# Changing a minibinder against a sigma-70 factor, round by round

The target is RNA polymerase sigma-70 factor from Pedobacter.

Target sequence: MDNYSGYTDQQLTEILRKGDQYAFAEIYNRYYALLFIHADSRLKNHDESGDIIQDVFAQLWQKRESLNIENLVGYLYKSVRNRIFNLIKHKKIITGYLDWFTLPDIDQQEFADHLIREKQFAAMIAAEIEALPPRERQVFELRKFENLSNKEVASRLDITEATAADYMKKAVKTLKPRIGLILFTAFNHFNSL

Starting binder: MSRSLRKFNPKERKQLRDIRETADELFKVIKSGDEGSPEEIEKLEEELEKAIKKFLDGDDDEQ

Folding the sequences together gives this model.
């Protein structure tokens, strides 16, 4: 039996394309547990999660010759996510779906009553910006909304340009998943009714 | 608690609209259960990521 444990994902997918069942087994052994944990965290149901992972690997094997996979981990995670969404559509909604993202610090009454509309989305984004740590918020607002250069922000706040750039980077890293959570949560709540 | 909710200018509102509309399209494709579109889902995810980045990173590093 060939030992593929040292092979890269790209090497494994090329060998898998040729119908090598040992390359397939290695891919399965690398990623099954991670994918299962991911699915179970959303579904809170071991049987459904197991079924989804089995379907993903069955499809990988079935379509092995026609798939052009450049990012195996990305492909597997997207395949699981797509099947989770299809399962939820079929069941309408699963209560634990909010575990996908960190919950934003927003007014729960406004959140619960929202349709995802331009005005309401903008207000939720504004609240997330307001909730940033103070220095990250100051830098983000000056750069994004006051159109100050990084040098001007650094001067205004009496910090180095490197520190200002770092705060901006941190602000973006914080806001990005929160925007994703707003979109996902609002879509899930509204469309489940 | 502070009530300093920011009001966005027209450019910012368009960027937020682009994010919302791209997300709506992505979720509709996923929700439809169309199994013939893993490439479409990936493309829409890239578009959504790009739209979010455009809003968050703004207008480049130009002054």

Nothing here is measured in a lab: the structures and the effect of each change are computed predictions.

## Round 1: F27->H and E49->Y

Should I prioritize F27->H with E49->Y when choosing binders to make?

Result: No, predicted binding falls, and the starting design remains the running best. Binder F27 lies against target F85, L183, F184 and F187; the smaller, more polar histidine keeps only F187. Binder position 49 trades its salt bridge to target K176 for a hydrogen bond to the backbone of target S41, and the binder shifts. Either loss could be responsible.

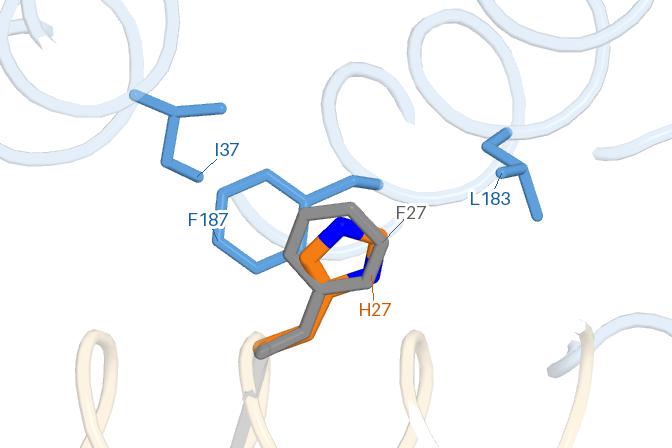
F27->H is shown near target I37, L183 and F187, with the old side chain gray, the new one orange and target residues blue. Only one of the repeated predictions is pictured each time, with dashes for its possible hydrogen bonds; the discussion ignores those that don't recur across predictions.

## Round 2: F27->W

Is F27->W affinity-enhancing, affinity-reducing or neutral?

Result: Neutral in the prediction, so it is not kept. The binder repositions, and tryptophan retains target F184 and F187 while exchanging F85 and L183 for Y77. Another large aromatic ring seems acceptable on this hydrophobic patch.

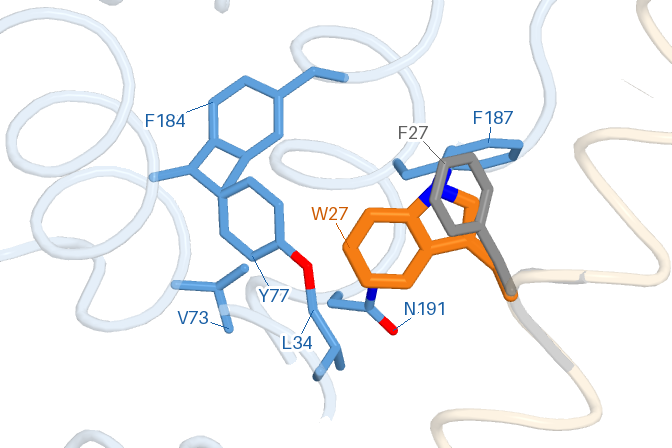
F27->W is shown with target Y77, F184 and F187.

## Round 3: R6->S and E12->D

Is R6->S with E12->D an upgrade?

Result: No, more of a predicted sidegrade, and neither is kept. Both binder positions leave target F145 as the pose moves. New salt bridges, from binder D12 to target K144 and binder K7 to target E130, may offset that loss.

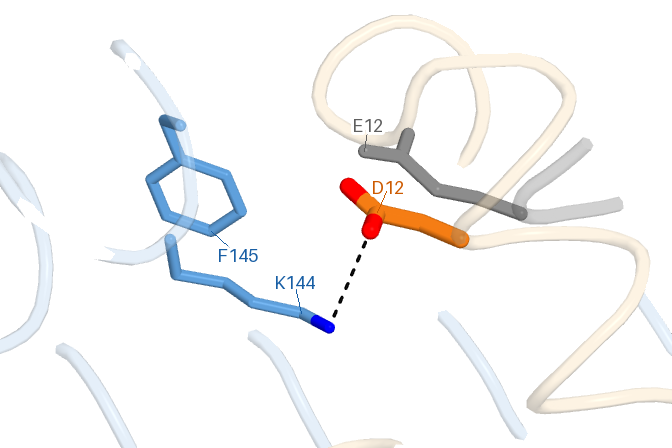
E12->D is shown beside target K144 and F145.

## Round 4: K53->L

Does K53->L leave the target bound more firmly than the running best does?

Result: Yes, far more firmly by prediction, and this becomes the running best. Binder K53, in helix 3, has no lasting target contact, whereas leucine rests against target K176. Leucine plausibly covers that lysine's carbon chain while removing a nearby like charge.

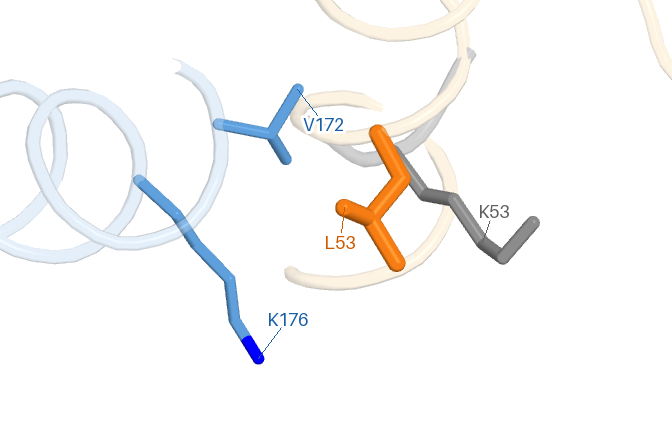
K53->L is shown with target V172 and K176.

## Round 5: E45->Q and E49->D

How would you rate E45->Q with E49->D: helps, hurts or neutral?

Result: The pair hurts predicted binding and is dropped. Binder position 45 has no stable partner before or after, and binder D49 keeps the salt bridge to target K176. The contacts do not explain the decline.

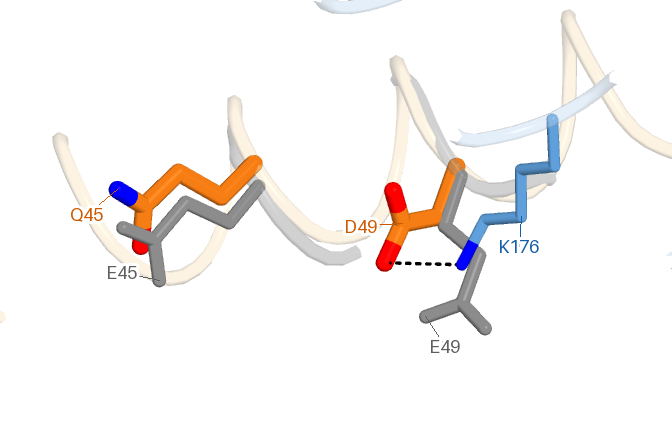
E49->D and E45->Q are shown with target K176.

## Round 6: E12->Y

Should I move E12->Y up the list of binders to make?

Result: No, predicted binding falls, so E12 stays. This helix 2 glutamate touches target F145; tyrosine keeps that contact and adds hydrogen bonds to target N147 and the K144 backbone. However, binder R6 loses target F145 and binder L16 loses target I125, which may outweigh the gains.

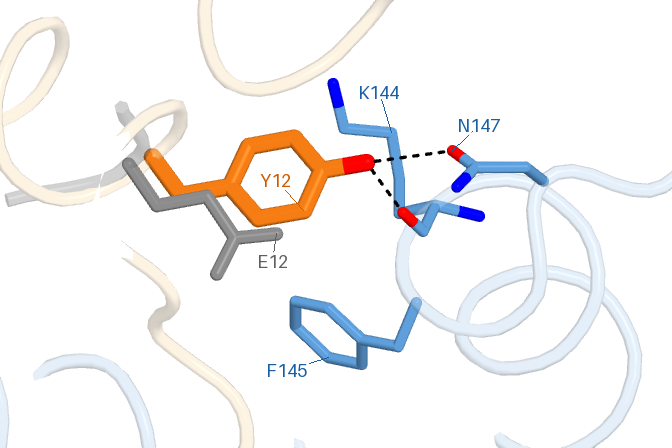
E12->Y is shown among target K144, F145 and N147.

## Round 7: F8->Y and A23->M

How would you classify F8->Y with A23->M: affinity-enhancing, affinity-reducing or neutral?

Result: Strongly affinity-reducing, as modelled, and both are discarded. In the binder's loop, F8 nestles among target A122, A126, I129 and F145. Tyrosine loses target I129 and hydrogen-bonds to the A126 backbone. Binder M23 adds target F184 to alanine's contact with L183. A hydroxyl in a greasy site or crowding by methionine could be the cost.

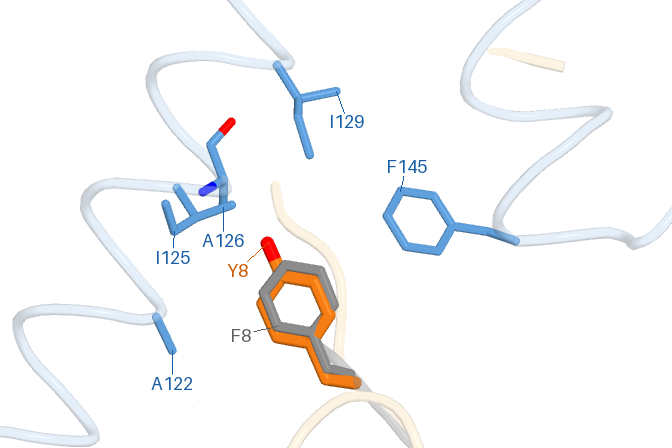
F8->Y is shown with target A122, A126, I129 and F145.

## Round 8: L16->F and L56->F

Do L16->F and L56->F together make an upgrade?

Result: No, a large predicted downgrade, so both leucines stay. Binder L16 sits against target F121, A122 and I125, and binder L56 among target F140, V172, L175, K176 and I179. The variant cannot be placed reliably, leaving its contacts unknown. One or both rings may be too bulky.

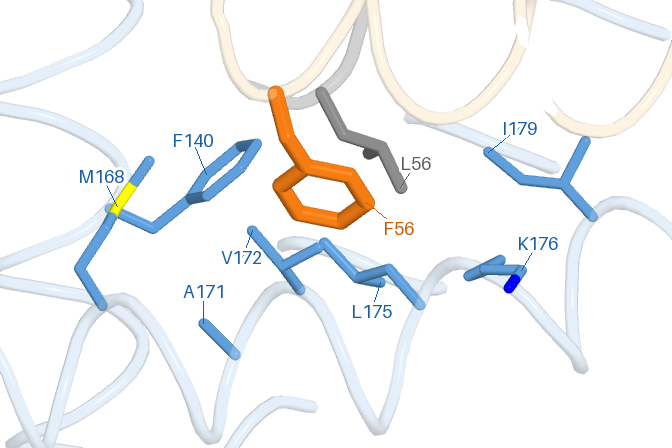
L56->F is overlaid on the earlier pose, near target F140, V172, L175 and I179.

## Round 9: L5->T and L48->F

Is the target held more firmly with L5->T and L48->F?

Result: No, about as firmly in the prediction, and neither is carried forward. Threonine gives up binder L5's contacts with target A123, A126 and A127. Binder position 48 goes from grazing target L183 to resting on it and G180. The effects may cancel.

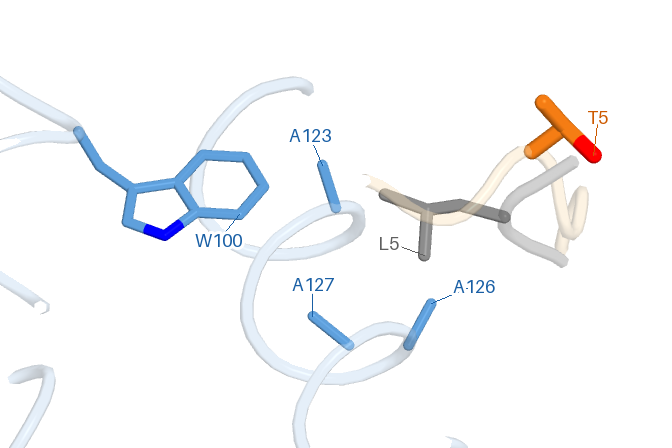
L5->T is shown with target A123, A126 and A127.

## Round 10: K28->S

Does K28->S help, hurt or make no difference?

Result: It is predicted to be neutral and is not kept. Binder K28 only brushes target F187 and serine finds no regular partner, so little seems to be at stake.

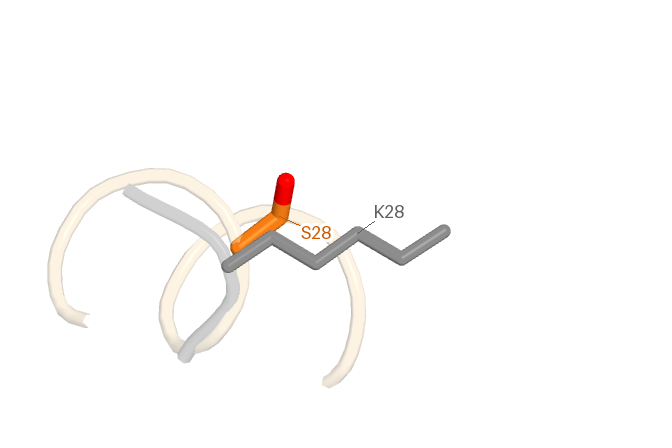
K28->S is shown with no target residue close enough to draw.

## Round 11: I52->M

Does I52->M deserve priority among binders to make?

Result: Not particularly; predicted binding is about unchanged, and I52 stays. Both side chains reach from helix 3 to target K176 and I179, suggesting that either hydrophobic shape serves.

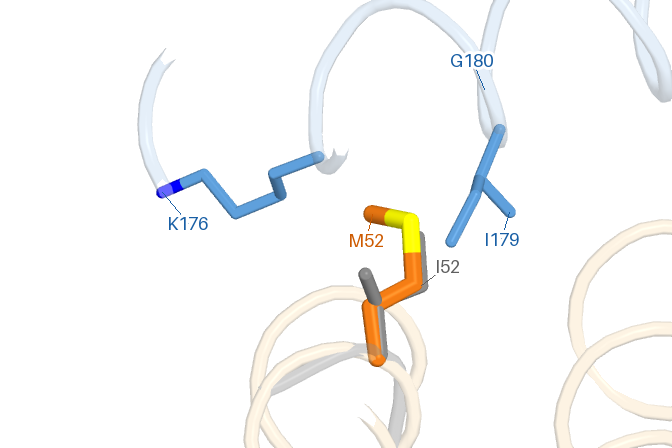
I52->M is shown beside target K176, I179 and G180.

## Round 12: S4->I and N9->R

Does S4->I with N9->R enhance affinity, reduce it or leave it alone?

Result: It enhances predicted affinity and becomes the running best. In helix 1, binder S4 has no consistent contact, but isoleucine meets target A126, I129, E130, E141 and F145. Binder position 9, previously free, only skims target K144, F145 and N147. Binder R3 and K7 gain salt bridges to target E141, while binder R6 and E12 leave target F145. The new hydrophobic packing may contribute, but neither change is tested alone.

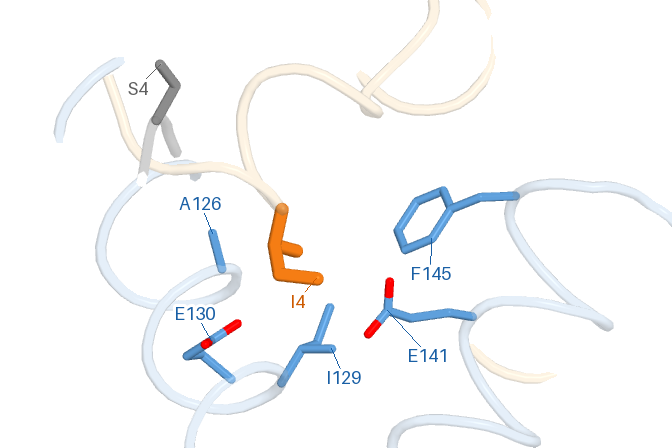
S4->I is shown among target A126, I129, E130, E141 and F145.

## Round 13: L56->Y

Is L56->Y an upgrade?

Result: No, a large predicted downgrade, and it is dropped. Tyrosine keeps leucine's neighbours and adds a hydrogen bond to the target L175 backbone. Yet the binder moves, its E12 losing target K144 and its I52 losing target K176. The pocket probably cannot take a ring comfortably, consistent with round 8.

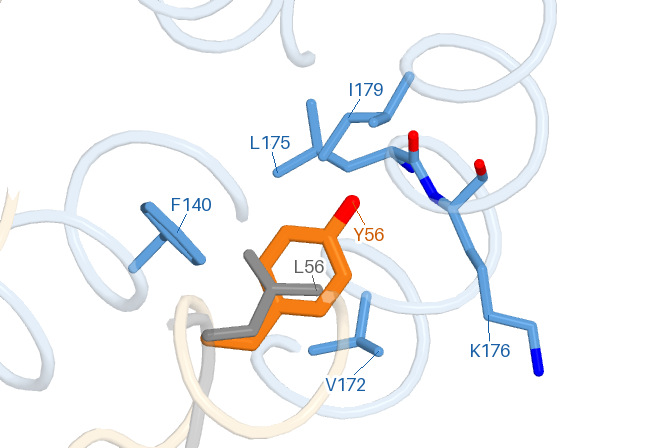
L56->Y is shown with target F140, V172, L175, K176 and I179.

## Round 14: I19->R

Would I19->R grip the target more firmly than the running best?

Result: No, far less firmly by prediction, so I19 stays. This helix 2 isoleucine leans on target F121, and the arginine variant has no trustworthy placement. A long, charged side chain likely suits this nonpolar surface poorly.

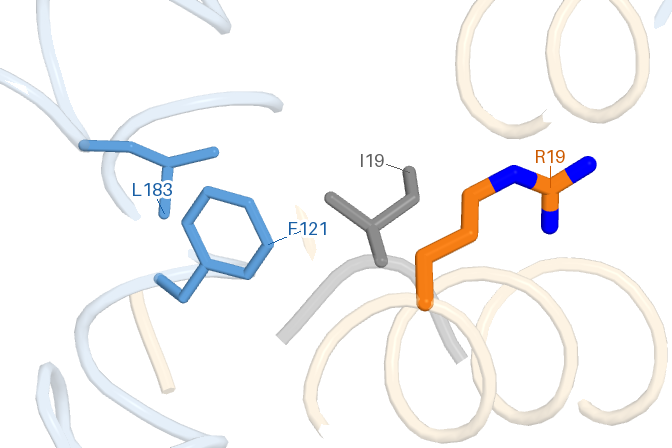
I19->R is overlaid on the earlier pose, near target F121 and L183.

## Round 15: E12->Y and D57->I

What is your rating of E12->Y with D57->I: helps, hurts or neutral?

Result: Neutral, as computed, and neither is kept. Binder position 12, already touching target K144, adds a hydrogen bond to its backbone and contact with target F145, while binder Q15 loses its bond to K144. Binder I57 settles against target V172, which aspartate only grazes. Unlike round 6, tyrosine brings no net decline; either D57->I or the newer background could be why.

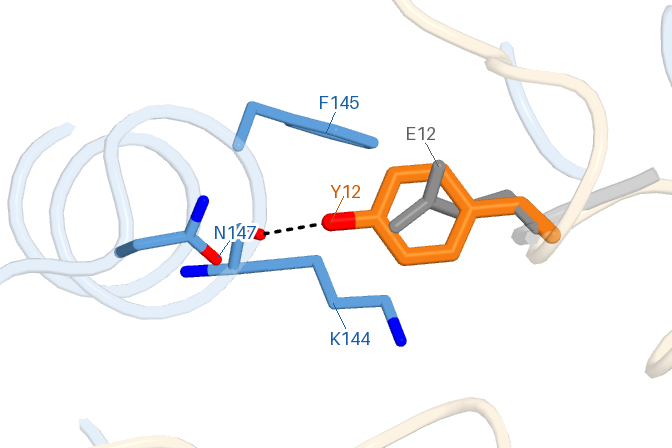
E12->Y is shown near target K144, F145 and N147.

## Round 16: F55->W

Should I prioritize making F55->W?

Result: No particular reason; expected binding is much the same, so F55 stays. Both rings contact target I125 and K144, and the backbone hydrogen bond to K144 persists. Tryptophan also reaches target I129, perhaps offset by binder Q15 losing its hydrogen bond to target K144.

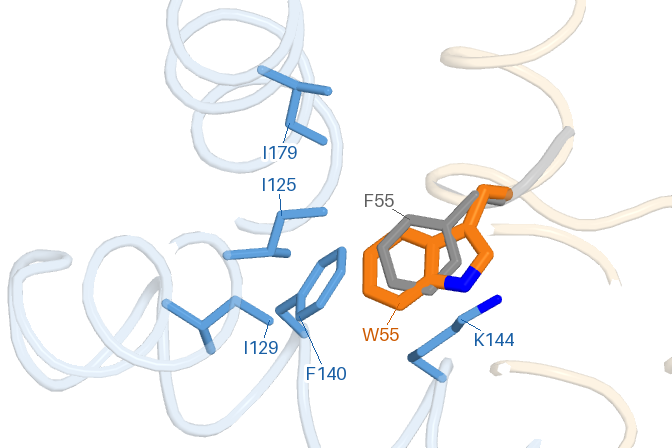
F55->W is shown with target I125, I129 and K144.

## Round 17: R13->G and R20->M

Is R13->G with R20->M affinity-enhancing, affinity-reducing or neutral?

Result: Neutral by prediction, and the running best stands. Binder position 13 hardly meets target E118 either way. Binder position 20 exchanges a hydrogen bond to the target I116 backbone for packing against target R117, E118 and F121, possibly an even trade.

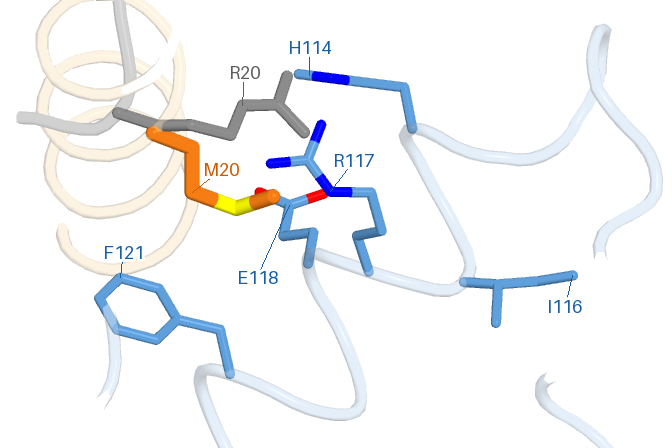
R20->M is shown with target I116, R117, E118 and F121.

## Round 18: F27->L

Does F27->L help, hurt or come out neutral?

Result: It hurts predicted binding, so F27 stays. Leucine keeps target F187 but loses L183, and the binder shifts. Together with rounds 1 and 2, this suggests a preference for a large aromatic ring.

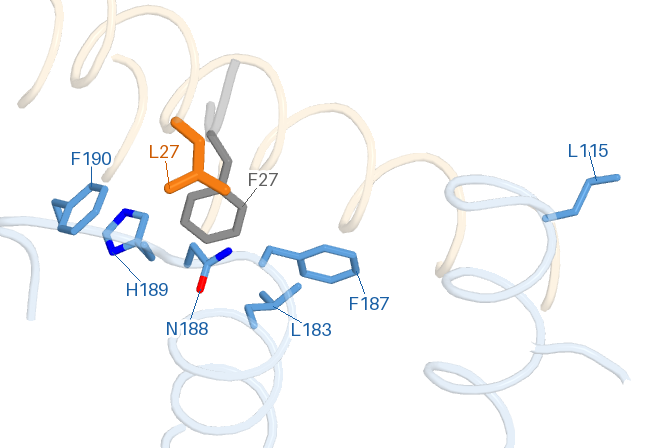
F27->L is shown with target L183, F187 and F190.

## The final design and what the target wants

The overall best carries S4->I, N9->R and K53->L, and is predicted to bind far better than the start.

Final binder: MSRILRKFRPKERKQLRDIRETADELFKVIKSGDEGSPEEIEKLEEELEKAILKFLDGDDDEQ

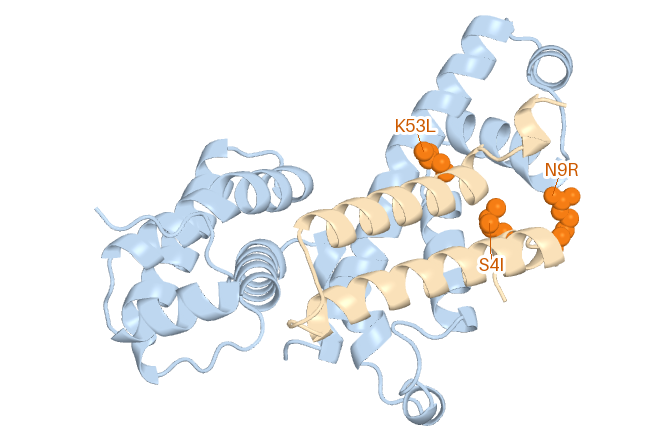
The final complex shows the target pale blue, the binder pale orange and the side chains changed from the start as orange spheres.

The predictions favor hydrophobic side chains sized to their sites. On the binder, that means leucine at 53 against target K176, leucine at 56 between target F140 and I179, a nonpolar residue at 19 on target F121, and a large aromatic at 27 near target F187. Paired changes also support binder I4, F8 and L16 along the target helix spanning F121 to E130, though less directly. Around this core, the model places salt bridges from binder R3 and K7 to target E141, binder R17 to target E118, and binder E49 to target K176.

Binder positions 28, 52 and 55 tolerate the replacements tried. The predictions disfavor a ring at 56, arginine at 19 and a smaller side chain at 27, as well as the pairs F8->Y with A23->M and E45->Q with E49->D. They also caution against adding a hydrogen bond at the expense of existing packing.